# Fitting an antibody Fv to an LprI domain protein

The site on this Alcaligenaceae protein, a lysozyme inhibitor LprI N-terminal domain-containing protein, mixes exposed hydrophobic side chains on a helix with nearby amides and charges. A binder must cover the greasy surface without leaving polar groups buried and unpaired. All structures and outcomes here are computer predictions, not measurements.

Target: MTPRHRAILAPCLLLLAACGGEDPAPRQARSIADLERQGELPVLDRSEDLGGPDADGNGVRDDIDAWIARQGGAPARQDALRQLARSFRDALLARGDSVAAQEAAWRTTRGVSCVMARSGSSTEGADAVADMRKMSANTQARVLAYLDYSAALDGAILSLPAGDGCDE

Starting Fv: VH: QVQLVQSGAEVKKPGASVKVSCKASGYTFTSNNINWVRQAPRQGLEWMGMINPESGNTRYAQKFKDRVTMTRDTSTSTVYMELSSLRSEDTAVYYCARLERIDFNLILLYWGQGTLVTVSS VL: DIVMTQTPLSLSVTPGQPASISCRSSESLLSFFGKNLLYWYLHKPGQPPQLLIYLVSYRFSGVPDRFSGSGSGTDFTLKISRVEAEDVGVYYCMQGVNGPWTFGGGTKVEIK

Modelled complex:
Amino acid sequence: MTPRHRAILAPCLLLLAACGGEDPAPRQARSIADLERQGELPVLDRSEDLGGPDADGNGVRDDIDAWIARQGGAPARQDALRQLARSFRDALLARGDSVAAQEAAWRTTRGVSCVMARSGSSTEGADAVADMRKMSANTQARVLAYLDYSAALDGAILSLPAGDGCDE
Amino acid sequence: QVQLVQSGAEVKKPGASVKVSCKASGYTFTSNNINWVRQAPRQGLEWMGMINPESGNTRYAQKFKDRVTMTRDTSTSTVYMELSSLRSEDTAVYYCARLERIDFNLILLYWGQGTLVTVSS
Amino acid sequence: DIVMTQTPLSLSVTPGQPASISCRSSESLLSFFGKNLLYWYLHKPGQPPQLLIYLVSYRFSGVPDRFSGSGSGTDFTLKISRVEAEDVGVYYCMQGVNGPWTFGGGTKVEIK
């Protein structure tokens, strides 16, 4: 039997790194465009295709895959980041389809756990999840799709992953 | 610098249609969704829907889904909202508004001047 | 649809005195992104609506610091510390969590 409240926990898990404490200053957050100009992010895809380019068919948007490669680190951590990226893309493509959204939420729960397990600290893991989310939701259409995804999960039941959540 | 200029006031009879235009300038027209919001006399603001000018894709509030059509013309940087089967309760000021994205935040920041549509017999 | 309920429906305020407007939503406005997606607009006579506050408490550029927002979950408040003549109009809260986006019924602010 799976705990009924795990779907609600997915938003909390996804928020831990991105949404930190209070931020009273309206201009403190830098836009994605600012981060691109400053060289802190690669130039991200802004096409109308929600999933974006995926030339090698690995389920990871090409620009996000390039960002993962730039992070360096152990191959196991890069694999964890790709697993998470695939789950975010699945969530985006699910939009308001509740069956697809629940499947994507399950994969997202696993991906977050895997990134946390493969990161050197909880801060490092949470920051990577937050960065991935920011890049994944970088257009108006993608933000709207994620809002639809979140609404489609209301009342869903998800189980915690067995082990670290990492795929083979 | 961003400007949204709407077509002029209209008077319509019940059962007719109205088509309001919203001409955008001062930015790349296809970069932002355009929303339509109306305010009837003694009523609050009501979101009607939005259009993505790049794709032409639309999203409508359920209340208007069967009567509203939103289109755009990229060559003139203009969005249109057509409301059919008009009734007296459709008398309102109709606004176009540009959707802004700041991180995950979607706001209606730049608005047109409004277009009064009066439906009377 | 998420229902947004504002109180009061109108306020008649002596210039220089404070005003407080309540907004209550039928569902939590806490988003997938960890922020409460609650916005405040002012609709002055003869003008289009203008953004005052976004994400509950952030003043938009150029909005005077006498405007402040607070709240979380389903209960939110806009305060004007000292009402001025230019603050006359109808104030609306709006939720951005779920399309269709919905506004509160409005609070008309007048000067006595």
């Amino acid at each position: 039997m799976t705990p009924r409240h795990r779907a609600i926990l997915a938003p909390c898990l996804l928020l831990l790194a991105a949404c930190g404490g209070e931020d009273p200053a309206p201009r403190q957050a830098r836009s994605i465009a600012d981060l691109e100009r400053q060289g802190e992010l690669p130039v991200l895809d802004r096409s109308e295709d929600l999933g974006g380019p995926d030339a090698d068919g690995n389920g990871v948007r090409d620009d996000i895959d390039a960002w993962i490669a730039r992070q360096g680190g152990a191959p196991a951590r890069q694999d964890a980041l790709r697993q998470l990226a695939r789950s975010f893309r699945d969530a985006l493509l699910a939009r308001g389809d509740s069956v697809a959204a629940q499947e994507a939420a399950w994969r997202t729960t696993r991906g977050v756990s895997c990134v946390m397990a493969r990161s050197g600290s909880s801060t490092e893991g949470a920051d990577a999840v937050a960065d991935m989310r920011k890049m994944s939701a970088n257009t108006q259409a993608r933000v709207l799709a994620y809002l639809d995804y979140s609404a489609a999960l209301d009342g869903a039941i998800l189980s915690l992953p067995a082990g670290d959540g990492c795929d083979e | 610098q961003v400007q949204l200029v709407q077509s002029g006031a209209e008077v319509k009879k019940p059962g007719a249609s109205v088509k309001v235009s919203c001409k955008a300038s001062g930015y790349t027209f296809t970069s932002n969704n355009i929303n339509w919001v109306r305010q009837a006399p003694r009523q609050g603001l009501e979101w009607m829907g939005m259009i993505n000018p790049e794709s032409g894709n639309t999203r409508y509030a359920q209340k208007f889904k069967d009567r509203v059509t939103m289109t755009r013309d990229t060559s003139t940087s203009t969005v249109y909202m057509e409301l059919s089967s008009l009734r007296s309760e459709d008398t309102a000021v109709y606004y176009c508004a540009r959707l802004e994205r700041i991180d995950f935040n979607l706001i209606l920041l730049y608005w047109g001047q409004g277009t009064l549509v009066t439906v009377s017999s | 649809d998420i229902v947004m309920t504002q109180t009061p429906l109108s306020l008649s305020v002596t210039p220089g005195q404070p005003a407080s407007i309540s907004c209550r939503s039928s569902e939590s406005l806490l988003s997938f992104f960890g922020k409460n997606l609650l916005y405040w607009y002012l609709h002055k006579p003869g003008q289009p609506p203008q953004l005052l506050i976004y994400l509950v408490s952030y003043r938009f550029s150029g909005v005077p610091d006498r405007f402040s927002g607070s709240g979380s979950g389903t209960d939110f408040t806009l305060k004007i510390s000292r009402v001025e003549a230019e603050d006359v109009g109808v104030y609306y809260c709006m939720q951005g969590v779920n399309g269709p986006w919905t506004f509160g019924g409005g609070t008309k602010v007048e000067i006595k």

Numbering runs sequentially along each chain. Binder residues carry VH or VL, and all others belong to the target. Each trial is compared with the working design, the best so far.

## Trial 1: VH F104->I

Q: What does VH F104->I do in CDR-H3?

A: It ranks far worse. The phenylalanine only grazes target V143, yet with isoleucine the Fv cannot be placed reliably. So slight a contact does not explain the loss.

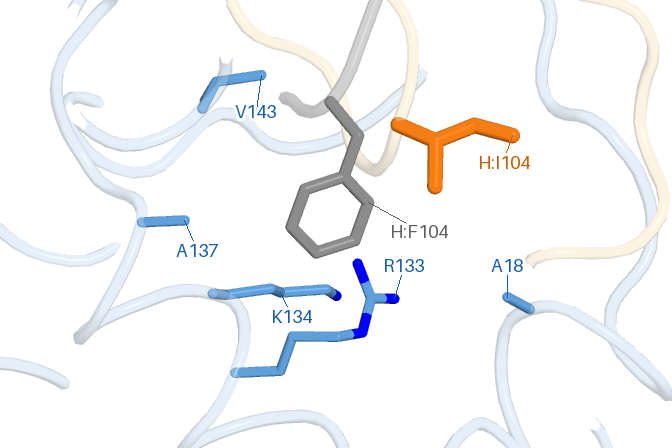
VH F104->I, old side chain gray and new orange, with target R133, K134, A137 and V143 in blue. These views use one predicted model apiece and draw its polar contacts as dashes; the discussion ignores those that don't recur across predictions.

## Trial 2: VH E54->N and VL Y58->D

Q: How do VH E54->N in CDR-H2 and VL Y58->D in CDR-L2 fare?

A: They bring a predicted gain and enter the working design. VH E54 lay against target E48, acid beside acid; asparagine keeps that contact and adds a hydrogen bond. Neither residue at VL 58 has a steady partner. Relief of repulsion is a plausible cause, though neither replacement is tested alone.

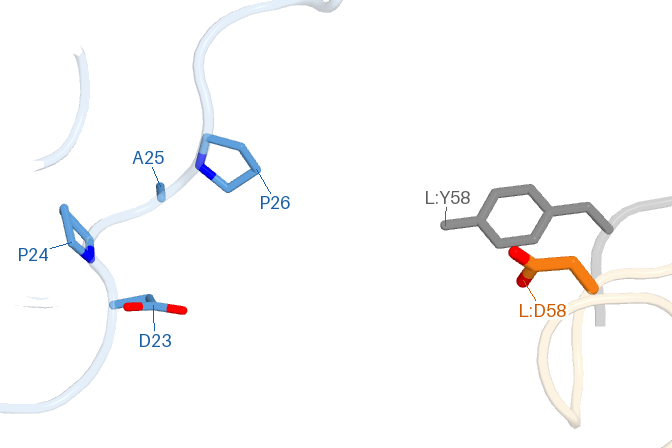
VL Y58->D with target D23, P24, A25 and P26.

## Trial 3: VH N52->H and VH R101->H

Q: What follows from VH N52->H in CDR-H2 with VH R101->H in CDR-H3?

A: The pair ranks worse. VH N52 hydrogen-bonds to target E48, which histidine hardly reaches. VH H101 keeps the arginine's packing, but its hydrogen bond moves from the backbone of target N138 to that of A137. Either change could be responsible.

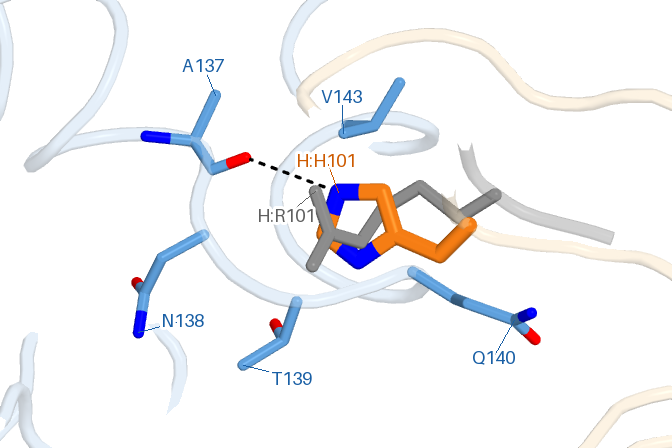
VH R101->H with target A137 to Q140 and V143.

## Trial 4: VL F32->V and VL G96->K

Q: Where do VL F32->V in CDR-L1 and VL G96->K in CDR-L3 leave the design?

A: Far behind in the prediction, with no dependable binding pose. VL F32 rested on target R133, Y146 and Y149, while VL G96 skimmed L147. Valine may be too short to replace the ring, or lysine too bulky for the glycine's space.

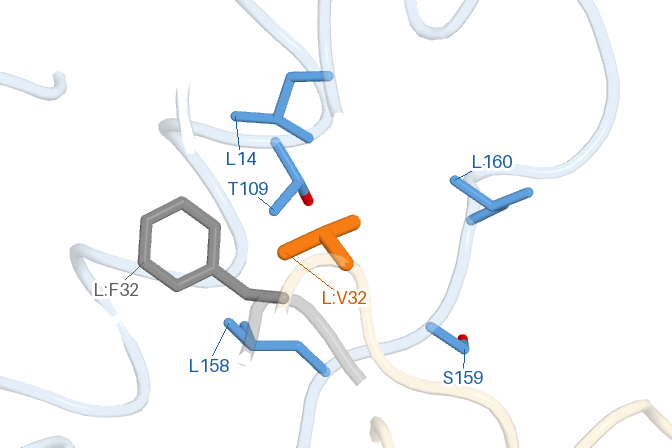
VL F32->V with target L14, T109 and L158 to L160, the old binder laid onto the new pose.

## Trial 5: VL F33->Y and VL L37->V

Q: How does CDR-L1 respond to VL F33->Y and VL L37->V?

A: The predicted loss is large, and the complex becomes uncertain. VL F33 covered target A137, V143 and Y146, and VL L37 brushed L147. A hydroxyl may be costly to bury in this mostly nonpolar patch, but shortening the leucine could also matter.

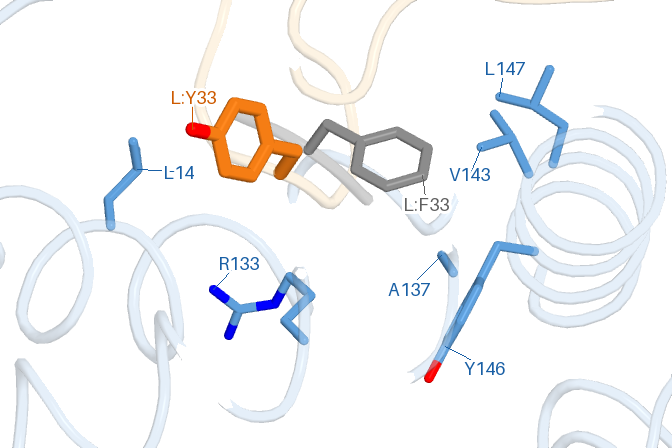
VL F33->Y with target R133, A137, V143, Y146 and L147.

## Trial 6: VH R59->M

Q: What is the effect of VH R59->M in CDR-H2?

A: It is computed to be strongly unfavorable, leaving no trustworthy pose. Arginine lies against target L144 and forms a salt bridge with D148. Methionine offers a long nonpolar chain but no charge, which suggests that the charged tip matters.

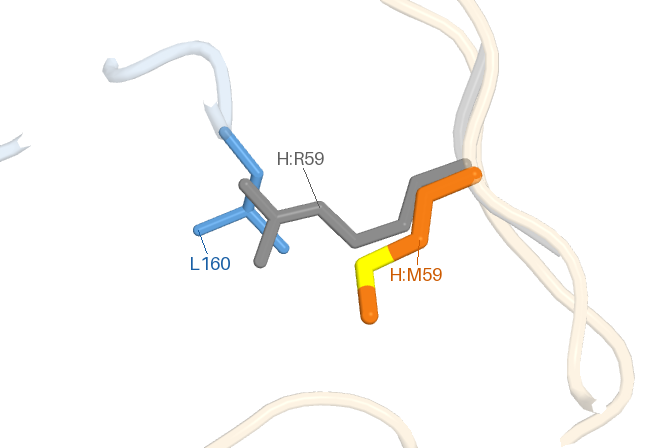
VH R59->M with target L160, the old binder laid onto the new pose.

## Trial 7: VL K35->M and VL N98->K

Q: What comes of VL K35->M in CDR-L1 with VL N98->K in CDR-L3?

A: The pair ranks better, and both are carried forward. Where VL N98 just reached target A151, lysine settles against it and forms a salt bridge with D154. VL 35 has no lasting contact before or after. Elsewhere, VH F104 gains packing on target R133, K134 and A137. The lysine's reach and charge may help, but its share is not isolated.

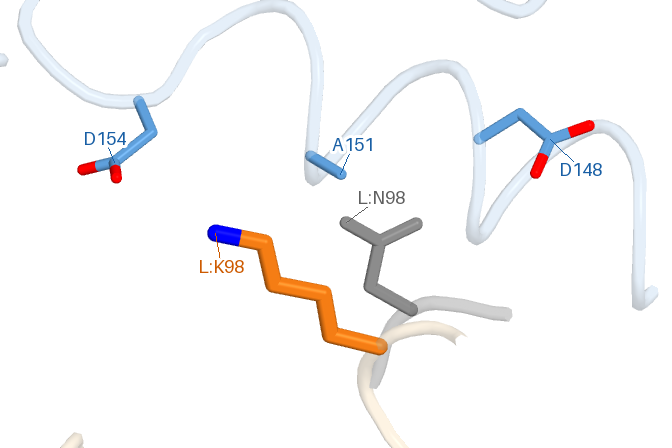
VL N98->K with target D148, A151 and D154.

## Trial 8: VH R59->Q and VH L106->Q

Q: How do VH R59->Q in CDR-H2 and VH L106->Q in CDR-H3 rank?

A: Far worse, with no credible placement of the Fv. VH R59 paired with target D148, and VH L106 sat on Q140, V143 and L144. Glutamine supplies neither the charge of one nor the hydrophobic surface of the other, so both replacements may contribute.

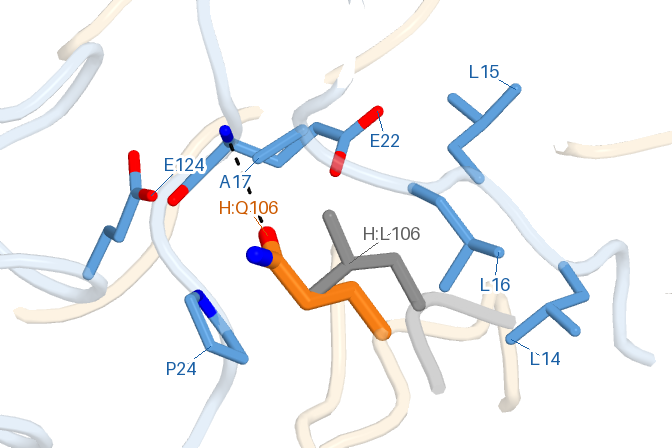
VH L106->Q with target L14 to A17, E22 and E124, the old binder laid onto the new pose.

## Trial 9: VH F104->Y

Q: What happens with VH F104->Y in CDR-H3?

A: The ranking is about the same, and phenylalanine stays. Both rings contact target R133, K134 and A137, and tyrosine adds a hydrogen bond to the K134 backbone. That bond may only repay the cost of taking the hydroxyl out of water.

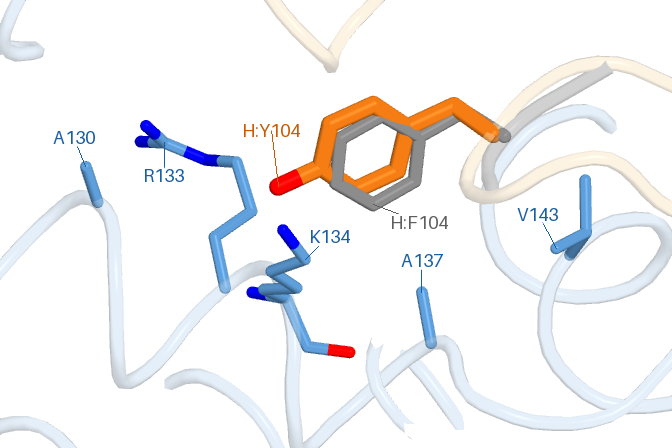
VH F104->Y with target A130, R133, K134 and A137.

## Trial 10: VH L99->S and VH R101->F

Q: What do VH L99->S and VH R101->F do in CDR-H3?

A: They come out behind in the prediction. Serine keeps the backbone hydrogen bond to target Q140 but loses the leucine's packing there. Phenylalanine covers the same residues as arginine without bonding to the N138 backbone. The pose also shifts, and VL F33 leaves target L147, so the cause may be spread across the interface.

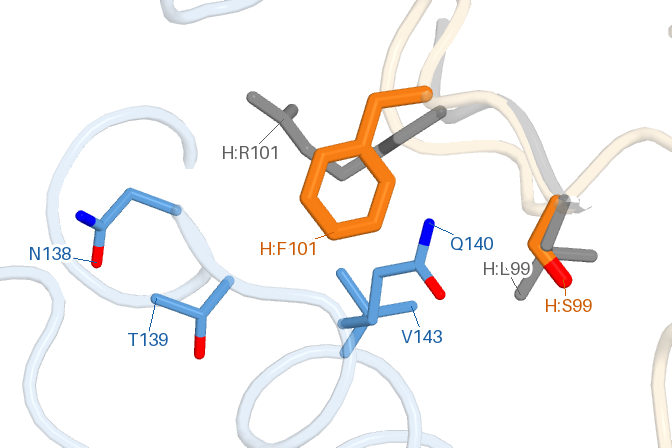
VH L99->S and VH R101->F with target N138 to Q140 and V143, the old binder laid onto the new pose.

## Trial 11: VH R101->Y and VH D103->P

Q: How does CDR-H3 fare with VH R101->Y and VH D103->P?

A: The result is a predicted loss. Tyrosine reaches target I32 and bonds to the backbone of A137 instead of N138, giving up T139 and Q140. Proline trades the aspartate's salt bridge with target K134 for contact with S31. VH L99 also loses its hydrogen bond to Q140. The missing charge or a reshaped loop could account for this.

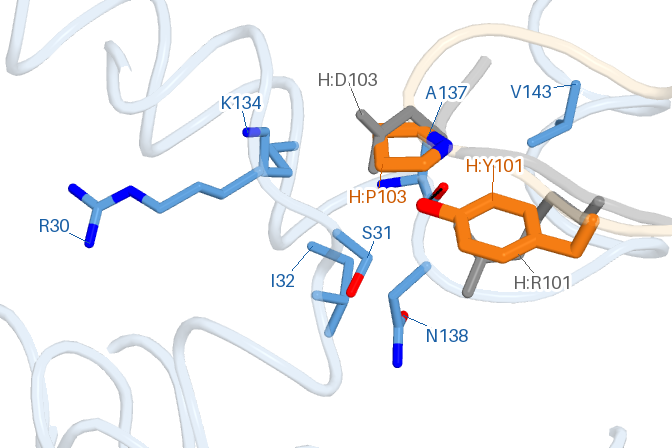
VH R101->Y and VH D103->P with target S31, I32, K134, A137 and N138.

## Trial 12: VH L106->G

Q: What does VH L106->G change in CDR-H3?

A: The design ranks far worse and has no reliable pose. Glycine removes the side chain that covered target Q140, V143 and L144, and it frees the backbone. Because this replacement stands alone, it points to the leucine as an anchor.

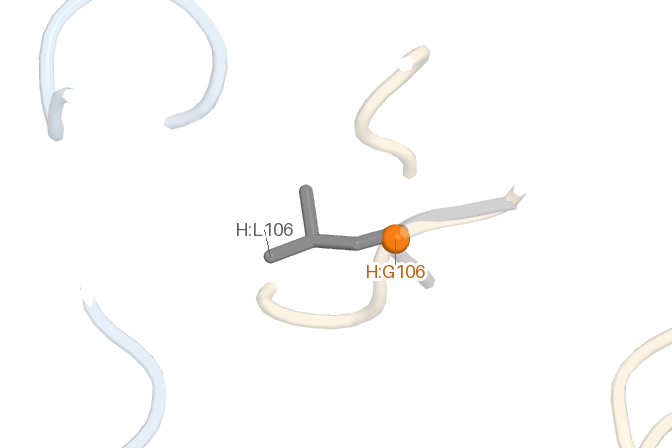
VH L106->G, with the old binder laid onto the new pose.

## Trial 13: VH R59->Q and VL F33->W

Q: What results from VH R59->Q in CDR-H2 with VL F33->W in CDR-L1?

A: A large predicted loss. Glutamine holds neither target L144 nor D148. Tryptophan retains R133, Y146 and L147 but, despite its size, loses A137 and V143. The lost salt bridge fits trial 6, although the larger ring may add to the cost.

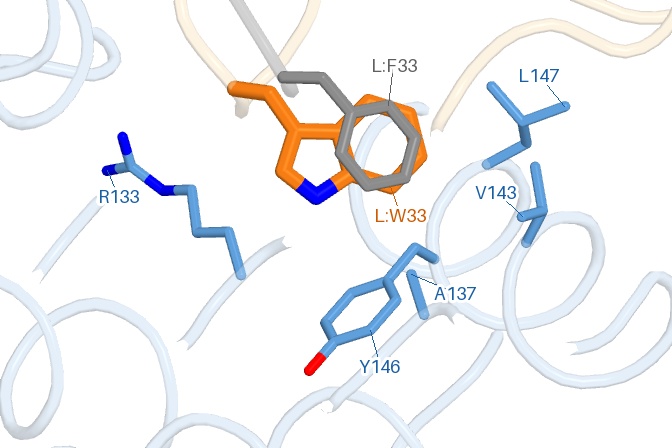
VL F33->W with target R133, A137, V143, Y146 and L147.

## Trial 14: VH R101->N

Q: How does VH R101->N in CDR-H3 compare?

A: It comes out about level, so the working design is unchanged. Asparagine only skims the area, losing the arginine's close packing and its bond to the target N138 backbone. Other contacts rearrange, and VL K98 loses its salt bridge. The arginine's contacts seem to bring little net benefit.

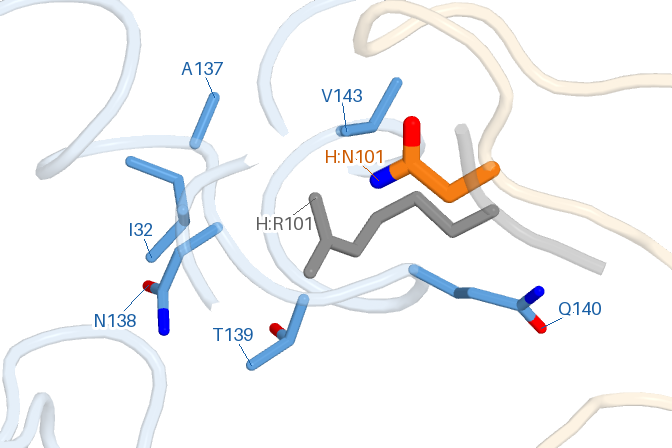
VH R101->N with target I32, A137 to Q140 and V143.

## Trial 15: VH R101->L

Q: How does VH R101->L in CDR-H3 compare?

A: It comes out ahead in the prediction and joins the working design. Leucine rests on target N138, T139 and V143, giving up the hydrogen bond and the Q140 contact. The pose shifts, and VH F104 exchanges target R133 and A137 for I32. A compact nonpolar side chain may fill this spot without the cost of burying a charge.

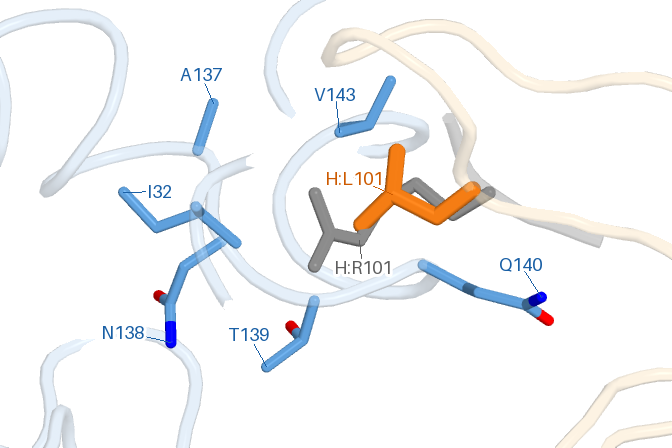
VH R101->L with target I32, A137 to Q140 and V143.

## Trial 16: VH N32->I and VL F32->Y

Q: What do VH N32->I in CDR-H1 and VL F32->Y in CDR-L1 bring?

A: Together they are computed to be unfavorable. Isoleucine meets target Q140 more closely than asparagine did, while tyrosine keeps Y149 but loses the phenylalanine's R133 and Y146 contacts. As the pose shifts, VH N52 loses its bond to E48 and VH L99 releases Q140. These losses probably outweigh the new contacts, whichever replacement causes them.

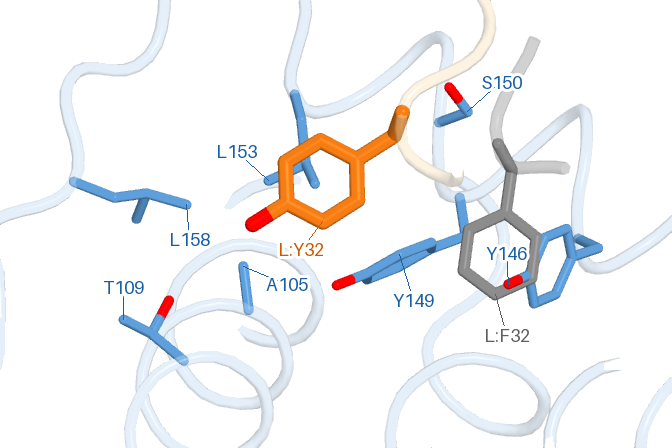
VL F32->Y with target Y146, Y149, S150 and L153.

## The resulting design

The best design is that of trial 15, which ranks far better than the start and has a confidently predicted interface. It carries VH E54->N, VH R101->L, VL K35->M, VL Y58->D and VL N98->K.

Final Fv: VH: QVQLVQSGAEVKKPGASVKVSCKASGYTFTSNNINWVRQAPRQGLEWMGMINPNSGNTRYAQKFKDRVTMTRDTSTSTVYMELSSLRSEDTAVYYCARLELIDFNLILLYWGQGTLVTVSS VL: DIVMTQTPLSLSVTPGQPASISCRSSESLLSFFGMNLLYWYLHKPGQPPQLLIYLVSDRFSGVPDRFSGSGSGTDFTLKISRVEAEDVGVYYCMQGVKGPWTFGGGTKVEIK

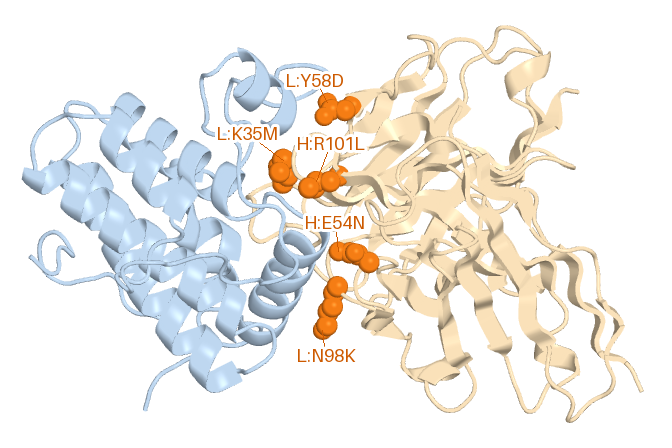
The whole complex, target pale blue and binder pale orange, with side chains that differ from the start as orange spheres.

## What this target wants

The predictions favor hydrophobic cover for the target helix from Q140 to Y149, supplied by leucines at VH 99, 101 and 106 and phenylalanines at VL 32 and 33. Single replacements support VH L101 and VH L106, while evidence for the others comes only from pairs. VH 104 appears to need an aromatic ring, with or without a hydroxyl.

Around this core, they favor partners for the target's acids: above all VH R59 for D148, then asparagines at VH 52 and 54 for E48. Lysine at VL 98 rests on target A151, though its salt bridge with D154 is absent from the final complex.

The clearest things to avoid are neutralizing VH R59, stripping the side chain from VH L106 and putting isoleucine at VH 104. More tentatively, the predictions disfavor an acid facing target E48 and any resizing or hydroxylation of the CDR-L1 rings.